# Side-chain swaps in an antibody against a SnoaL-like domain-containing protein

Target, a SnoaL-like domain-containing protein: MTRTDLHSDALPSTVRGFLAAGTVHDADTASSFLTADVVVVDQDETFRGRDEVHAFLRDAGSEFEYTTEQTGARRVDDDHWVVTLRLEGTFPGGVAELDYRFTLRAGLIAELVIANHEA

Starting antibody Fv, numbered sequentially along each chain: VH: EVQLVESGGGLVQPGGSLRLSCAASGFDIYFGIIHWVRQAPGKGLEWVASIAHYMSLYSYADSVKGRFTISADTSKNTAYLQMNSLRAEDTAVYYCARLVRVKDDNGSTYLLLRYWGQGTLVTVSS VL: DIQMTQSPSSLSASVGDRVTITCRASQSTDNPLAWYQQKPGKAPKLLIYSDDKLQSGVPSRFSGSRSGTDFTLTISSLQPEDFATYYCQQTDRSGILTFGQGTKVEIK

Co-folded model of the target and the binder:
Amino acid sequence: MTRTDLHSDALPSTVRGFLAAGTVHDADTASSFLTADVVVVDQDETFRGRDEVHAFLRDAGSEFEYTTEQTGARRVDDDHWVVTLRLEGTFPGGVAELDYRFTLRAGLIAELVIANHEA
Amino acid sequence: EVQLVESGGGLVQPGGSLRLSCAASGFDIYFGIIHWVRQAPGKGLEWVASIAHYMSLYSYADSVKGRFTISADTSKNTAYLQMNSLRAEDTAVYYCARLVRVKDDNGSTYLLLRYWGQGTLVTVSS
Amino acid sequence: DIQMTQSPSSLSASVGDRVTITCRASQSTDNPLAWYQQKPGKAPKLLIYSDDKLQSGVPSRFSGSRSGTDFTLTISSLQPEDFATYYCQQTDRSGILTFGQGTKVEIK
């Protein structure tokens, strides 16, 4: 097991496309990168299947303004990737760093776990 | 349609604890931003704490940091303020309020507390 | 941090009077300002947002304006139901809320 930080262009196109769609709050486009049985885990909530995950993608961040910057990326293996995002905006604390942990299956996102980044 | 209802206030001795509840309806508290604002008798409004639950982000005023904990239970659509080590200066009516984002025709964004609960009184007295 | 200094702390006026309340920011800011009305025993009620925009359901006798670091709430013709305390409020970039200390309006 090796931890390696990567530039964004080394990420799978599916992961890059998902993150780009998320940046512009395009839940329809973001959902096109997901398996039918996708699971998203965010904090203490789990969203299962494309309908629940689409609603999560639509509603997350809808109550504030923020910018997003990728500050890290790590390949665990070809099907497991971690992307670190820095958000700055109008939410408590004004700054957040999040890890997006992707599990791919056949080139689509089957699982995404979102949690606060721990250095 | 959006409603916030506080509960859990009461009389407590200094050093004691209380948990306040803010029951929300008309929106999903998981995605919302909730603030607790308090008002001591005869005094102005003072911000206490805020939560953005889906990001696990919490912020506290210096006067309560280390003593108060804000949280939420999405299955009950309710936010909480756990108040420990209470002091006489914590005596106040505690309001929960929902911060909303409003965008005007020019694309400018404004943050405002449109929705408030009725308040719950906390009295810290020996 | 920007401090909001609200003046006067109280005033007395007659029905029909024009009433003006000011909040001054401690330094120049582009942050928009909101005004709230609070009647005894009630939660604050939003009146004005974005310096000068009237919240739905608020009578048109209320107006807001901005000049430099001074923000003004005006009641053009005071009514008996306008007896209340008024607060200004800004939100900074980190989401911290800052309230003015309030202005109590008493009807003669």

All structures and binding changes here are computed from predicted interfaces, and none is measured.

## Design 1

Problem: What do G32D in CDR-H1 and I51Y in CDR-H2 do to the starting VH?

Solution: The pair is predicted to be severely damaging and is dropped. VH Gly32 only grazes target Glu63, as VH Ile51 does target Pro92. The new complex cannot be modelled reliably, so any explanation is tentative: aspartate may repel Glu63, or tyrosine may be too bulky.

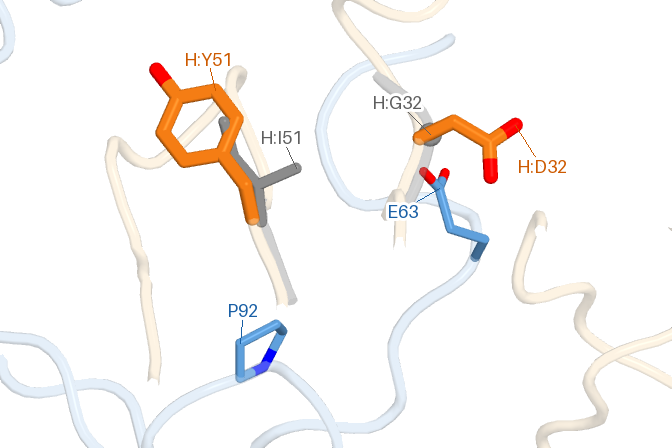
VH G32D and I51Y with target Glu63 and Pro92, showing old side chains in gray, new ones in orange and target residues in blue. These views use one predicted model apiece and draw its polar contacts as dashes; the description keeps to bonds found in a majority of the models.

## Design 2

Problem: How does the starting design respond to Y54V and Y58F in VH CDR-H2?

Solution: The modelled interaction gets much stronger, making this the best design so far. VH Tyr54 lies against target Ala60, Gly61 and Phe64 and hydrogen-bonds to the Gly61 backbone. Valine keeps only Ala60 and Phe64, while VH residue 58 stays at the fringe of target Pro92. A compact hydrophobic group may fit better at 54, though the contacts alone do not explain so large a gain.

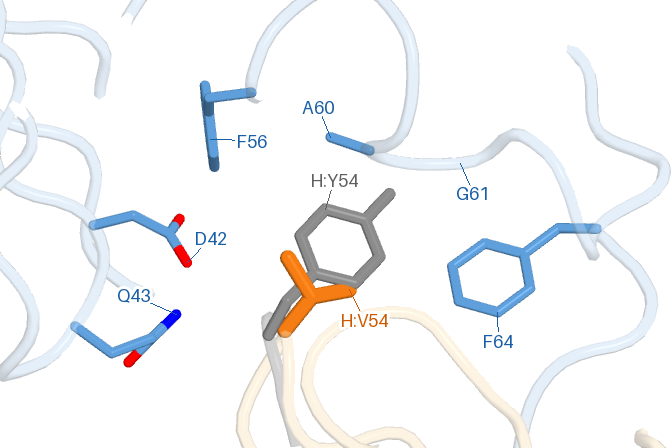
VH Y54V with target Ala60, Gly61 and Phe64.

## Design 3

Problem: What happens when M55L and S56G join them in VH CDR-H2?

Solution: The swaps are computed to be favorable, and both carry forward. Like methionine, VH Leu55 rests against target Phe64 and Phe91 and hydrogen-bonds through its backbone to target Asn116. VH Gly56 gives up serine's hydrogen bond to target Gln43, but the Leu55 backbone picks one up, and VH Ser50 now meets target Pro92. Glycine may help the loop settle around a less flexible leucine, but the effects cannot be separated.

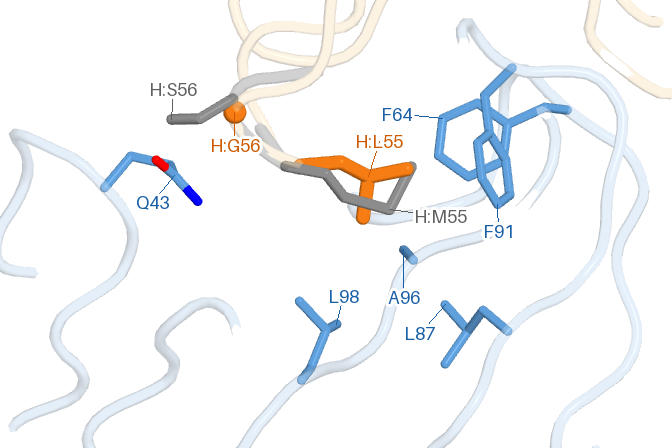
VH M55L and S56G with target Gln43, Phe64 and Phe91.

## Design 4

Problem: How do VH V54S in CDR-H2 and L111I in CDR-H3 compare with design 3?

Solution: They are predicted to weaken binding, so design 3 stays. Small, polar VH Ser54 loses valine's close fit with target Ala60 and Phe64. VH Ile111 retains target Thr90 but leaves Glu65. Lost hydrophobic cover at 54 is a plausible cause, although both positions change.

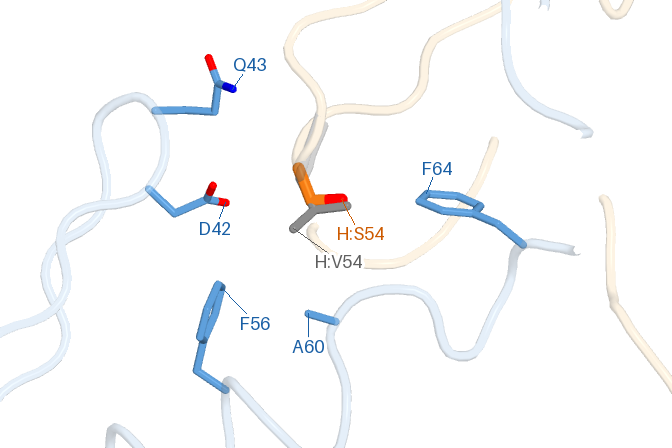
VH V54S with target Gln43, Ala60 and Phe64.

## Design 5

Problem: What is the effect of VH F31Y in CDR-H1 together with R101K in CDR-H3?

Solution: The pair is predicted to be advantageous and becomes the best design so far. VH Tyr31 keeps phenylalanine's contacts with target Phe56, Asp59 and Ala60. VH Lys101 preserves the salt bridge to target Glu65, trading arginine's contact with target Glu63 and Phe64 for a hydrogen bond to the Phe64 backbone. That bond may help, as may a more polar ring beside Asp59. Elsewhere, VH Leu55 loses its bond to target Gln43.

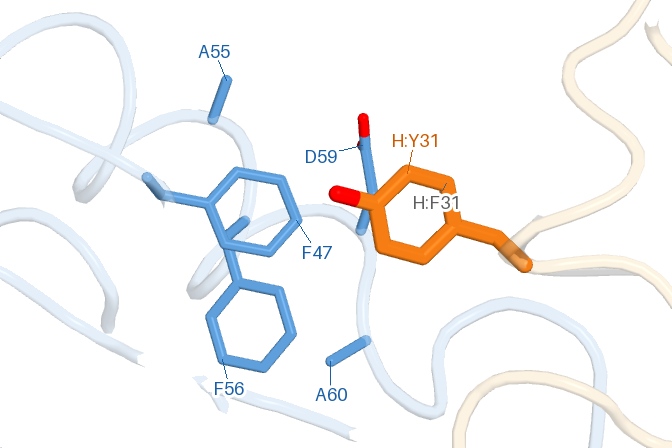
VH F31Y with target Phe56, Asp59 and Ala60.

## Design 6

Problem: What follows from G32Y and I33A, neighbors in VH CDR-H1?

Solution: The modelled interaction gets weaker, and design 5 is retained. VH Ile33 spans target Phe64, Phe91 and Pro92, whereas alanine reaches only Phe64 and adds a backbone hydrogen bond to target Glu63. VH Tyr32 leans on Glu63, but VH Arg98 loses its salt bridge to that residue. Either the reduced hydrophobic contact or the broken charge pair could account for the decline.

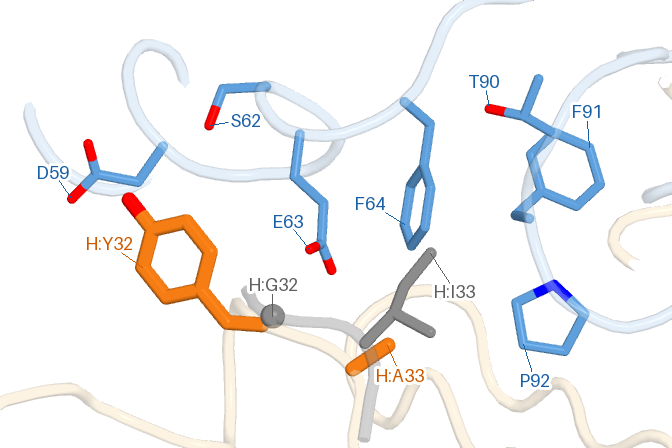
VH G32Y and I33A with target Glu63, Phe64, Phe91 and Pro92.

## Design 7

Problem: How does the design fare with VH L55R in CDR-H2 and T109S in CDR-H3?

Solution: The combination is predicted to be strongly deleterious and is set aside. VH Ser109 keeps threonine's contact and hydrogen bond with target Glu65. VH Arg55, however, leaves target Phe64, Phe91 and Asn116 for Asp42, Leu98 and Tyr100. VH Ile33 and Val54 also lose contact with target Phe91 and Phe64, respectively. The likely lesson is that new hydrogen bonds from a long, charged residue cannot replace hydrophobic cover on these rings.

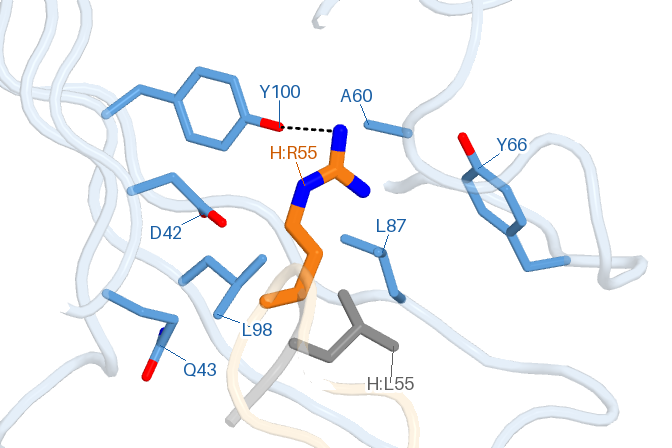
VH L55R with target Asp42, Leu98 and Tyr100.

## Design 8

Problem: What if VH F58Y restores the original CDR-H2 tyrosine while L111I is tried again?

Solution: The result is predicted to be neutral, so design 5 remains. Either ring at VH 58 only skims target Pro92, and VH Ile111 keeps target Thr90 while adding Glu65. Unless the effects cancel, both swaps matter little. That points to VH position 54 as the probable driver in designs 2 and 4.

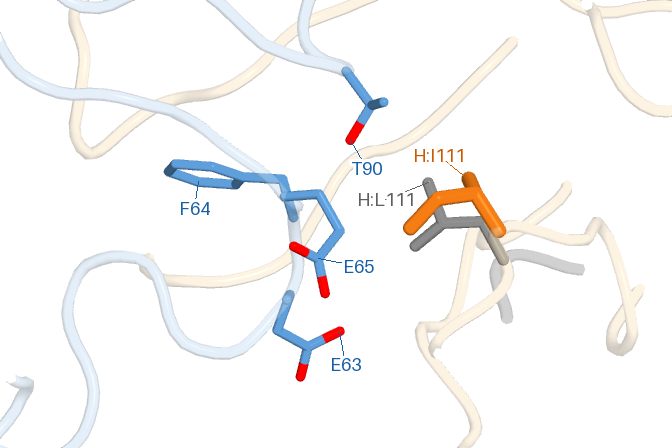
VH L111I with target Glu65 and Thr90.

## Design 9

Problem: Where do G32I and I33V in VH CDR-H1 leave the design?

Solution: They are predicted to be tolerated, with no real gain, and are not kept. VH Ile32 makes closer contact with target Glu63 than glycine does. VH Val33 lets go of target Phe91 but holds Phe64 and Pro92, and the VH Arg98 salt bridge survives. Comparison with design 6 suggests that modest trimming at 33 is acceptable while those interactions remain.

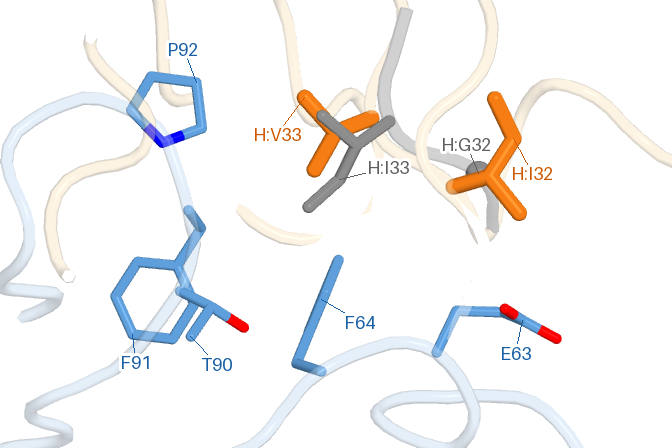
VH G32I and I33V with target Glu63, Phe64, Phe91 and Pro92.

## Design 10

Problem: What comes of pairing Y30F with I33L in VH CDR-H1?

Solution: Predicted binding is about the same, leaving design 5 in place. Without a hydroxyl, VH Phe30 loses tyrosine's hydrogen bonds to target Asp42, yet its ring lies against target Asp42, Glu45, Phe47 and Phe56. VH Leu33, like valine, keeps target Phe64 and Pro92 without Phe91. The ring at 30 may matter more than its hydroxyl.

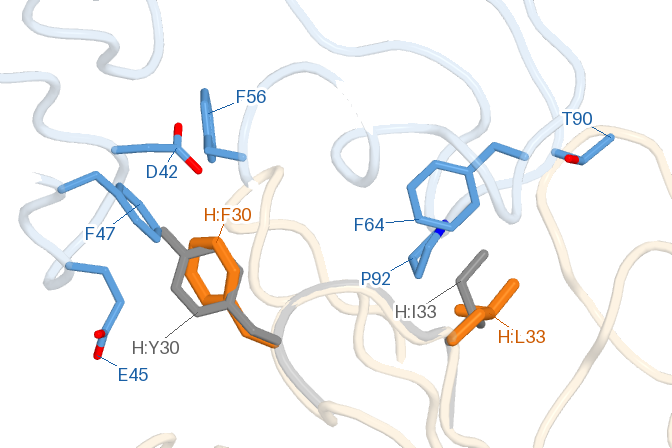
VH Y30F and I33L with target Asp42, Phe47, Phe64 and Pro92.

## Design 11

Problem: How do I51L and G56K in VH CDR-H2 affect the model?

Solution: The swaps are computed to be unfavorable and are discarded. VH residue 51 remains marginal to target Pro92. VH Lys56 presses against target Gln43, and neighboring VH Leu55 loses its backbone hydrogen bond to target Asn116. A long side chain at 56 may displace the loop, though Leu51 could also alter its shape.

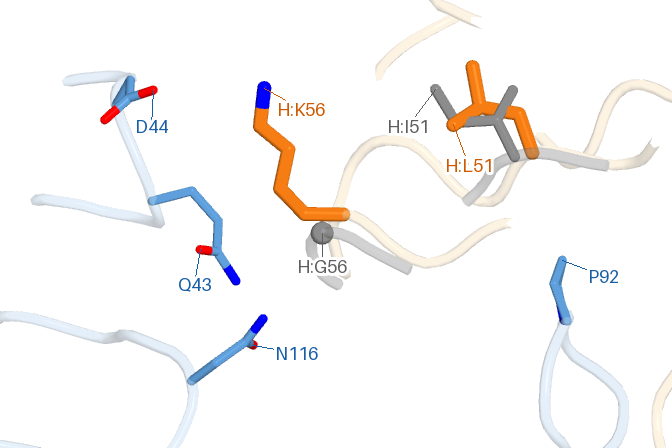
VH I51L and G56K with target Gln43, Pro92 and Asn116.

## Design 12

Problem: What do VH Y30E in CDR-H1 and S59G in CDR-H2 bring?

Solution: They are predicted to weaken binding sharply, so neither carries forward. VH Glu30 still touches target Phe47, but replaces tyrosine's hydrogen bonds with a negative charge close to target Asp42 and Glu45. Since phenylalanine is tolerated without those bonds, repulsion and the missing ring are likelier causes. VH Gly59 also gives up serine's contact with target Pro92, which may add to the cost.

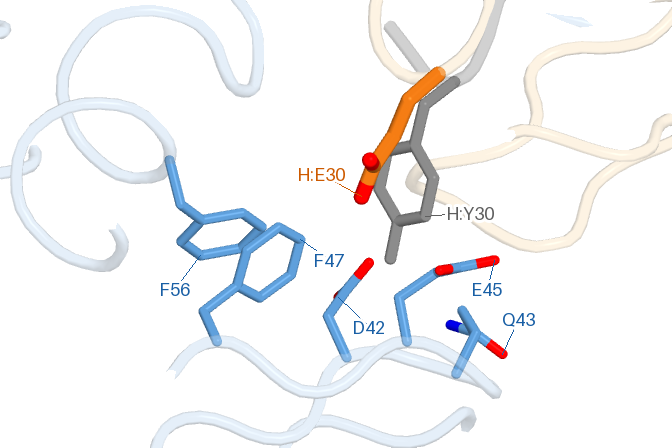
VH Y30E with target Asp42, Glu45 and Phe47.

## Design 13

Problem: What changes with S50Y and F58Q in VH CDR-H2?

Solution: The modelled interaction gets far weaker, and design 5 stands. Where VH Ser50 simply touches target Pro92, tyrosine also meets Phe91 and hydrogen-bonds to the target backbone at Thr90 and Phe91. But VH Ile33 loses Phe91 and Pro92, and VH Leu57 loses Phe91, suggesting that the large ring crowds out its neighbors. VH Gln58 stays peripheral, although an effect on the antibody's own structure is possible.

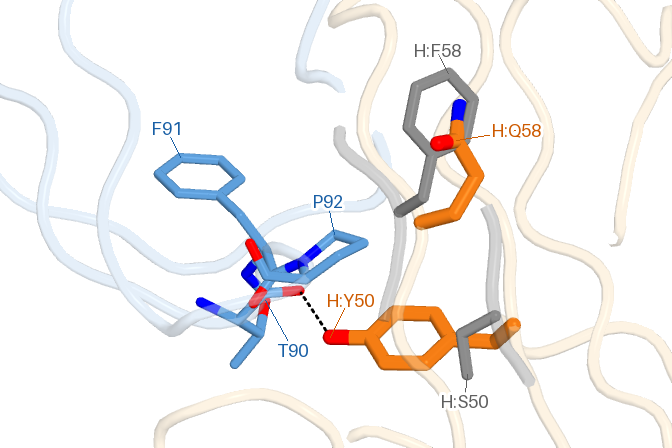
VH S50Y and F58Q with target Thr90, Phe91 and Pro92.

## Design 14

Problem: What results from VH L57D in CDR-H2 plus VL S94E in CDR-L3?

Solution: The pair is predicted to be deleterious and is not adopted. VH Leu57 sits against target Phe91 and Ala96, while aspartate trades Ala96 for Pro92 and brings charge to a hydrophobic surface. VL Glu94 keeps serine's backbone hydrogen bond to target Gly93 and adds one to Gly94, but VH Lys101 loses its bond to target Phe64. Poorly placed charge at 57 may contribute, though neither swap is tested alone.

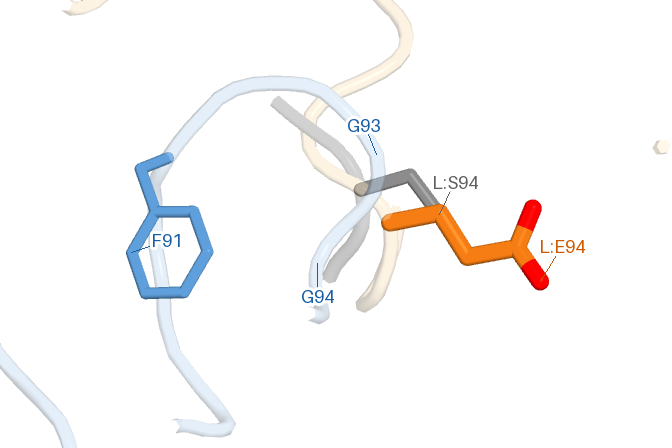
VL S94E with target Phe91, Gly93 and Gly94.

## What this target wants

Design 5 is the best overall, with much stronger predicted binding than the start. It carries VH F31Y, Y54V, M55L, S56G, Y58F and R101K.

Final sequence: VH: EVQLVESGGGLVQPGGSLRLSCAASGFDIYYGIIHWVRQAPGKGLEWVASIAHVLGLFSYADSVKGRFTISADTSKNTAYLQMNSLRAEDTAVYYCARLVKVKDDNGSTYLLLRYWGQGTLVTVSS VL: DIQMTQSPSSLSASVGDRVTITCRASQSTDNPLAWYQQKPGKAPKLLIYSDDKLQSGVPSRFSGSRSGTDFTLTISSLQPEDFATYYCQQTDRSGILTFGQGTKVEIK

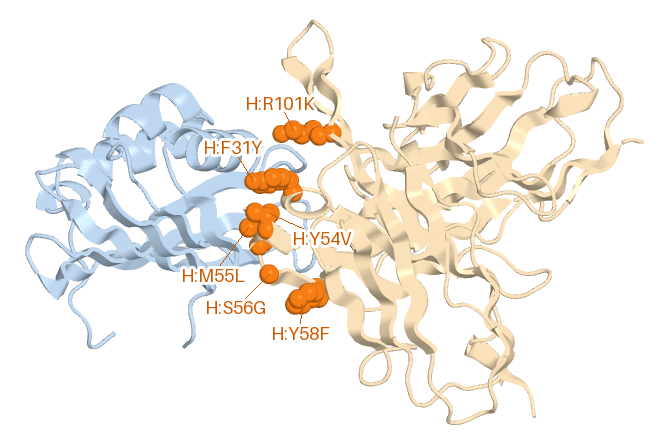
The final complex, with the target in pale blue, the binder in pale orange and changed side chains as orange spheres.

The predictions favor aliphatic side chains around target Phe64, Phe91 and Pro92: isoleucine, valine or leucine at VH 33, valine at 54, and leucine at 55 and 57. Small residues appear to suit VH 50 and 56. Aromatic rings at VH 30 and 31 cover target Phe47 and Phe56, respectively.

The favored design also meets target Glu63 with VH Arg98, and Glu65 with VH Lys101 and Thr109, while VL residue 94 contributes through its backbone. Conservative swaps at VH 58 and 111 seem to matter little.

Because every design changes a pair of residues, these assignments remain inferences. The predictions argue against negative charge beside the target's acids, charged or very small residues on its hydrophobic patch, and bulky side chains that gain hydrogen bonds by displacing their neighbors.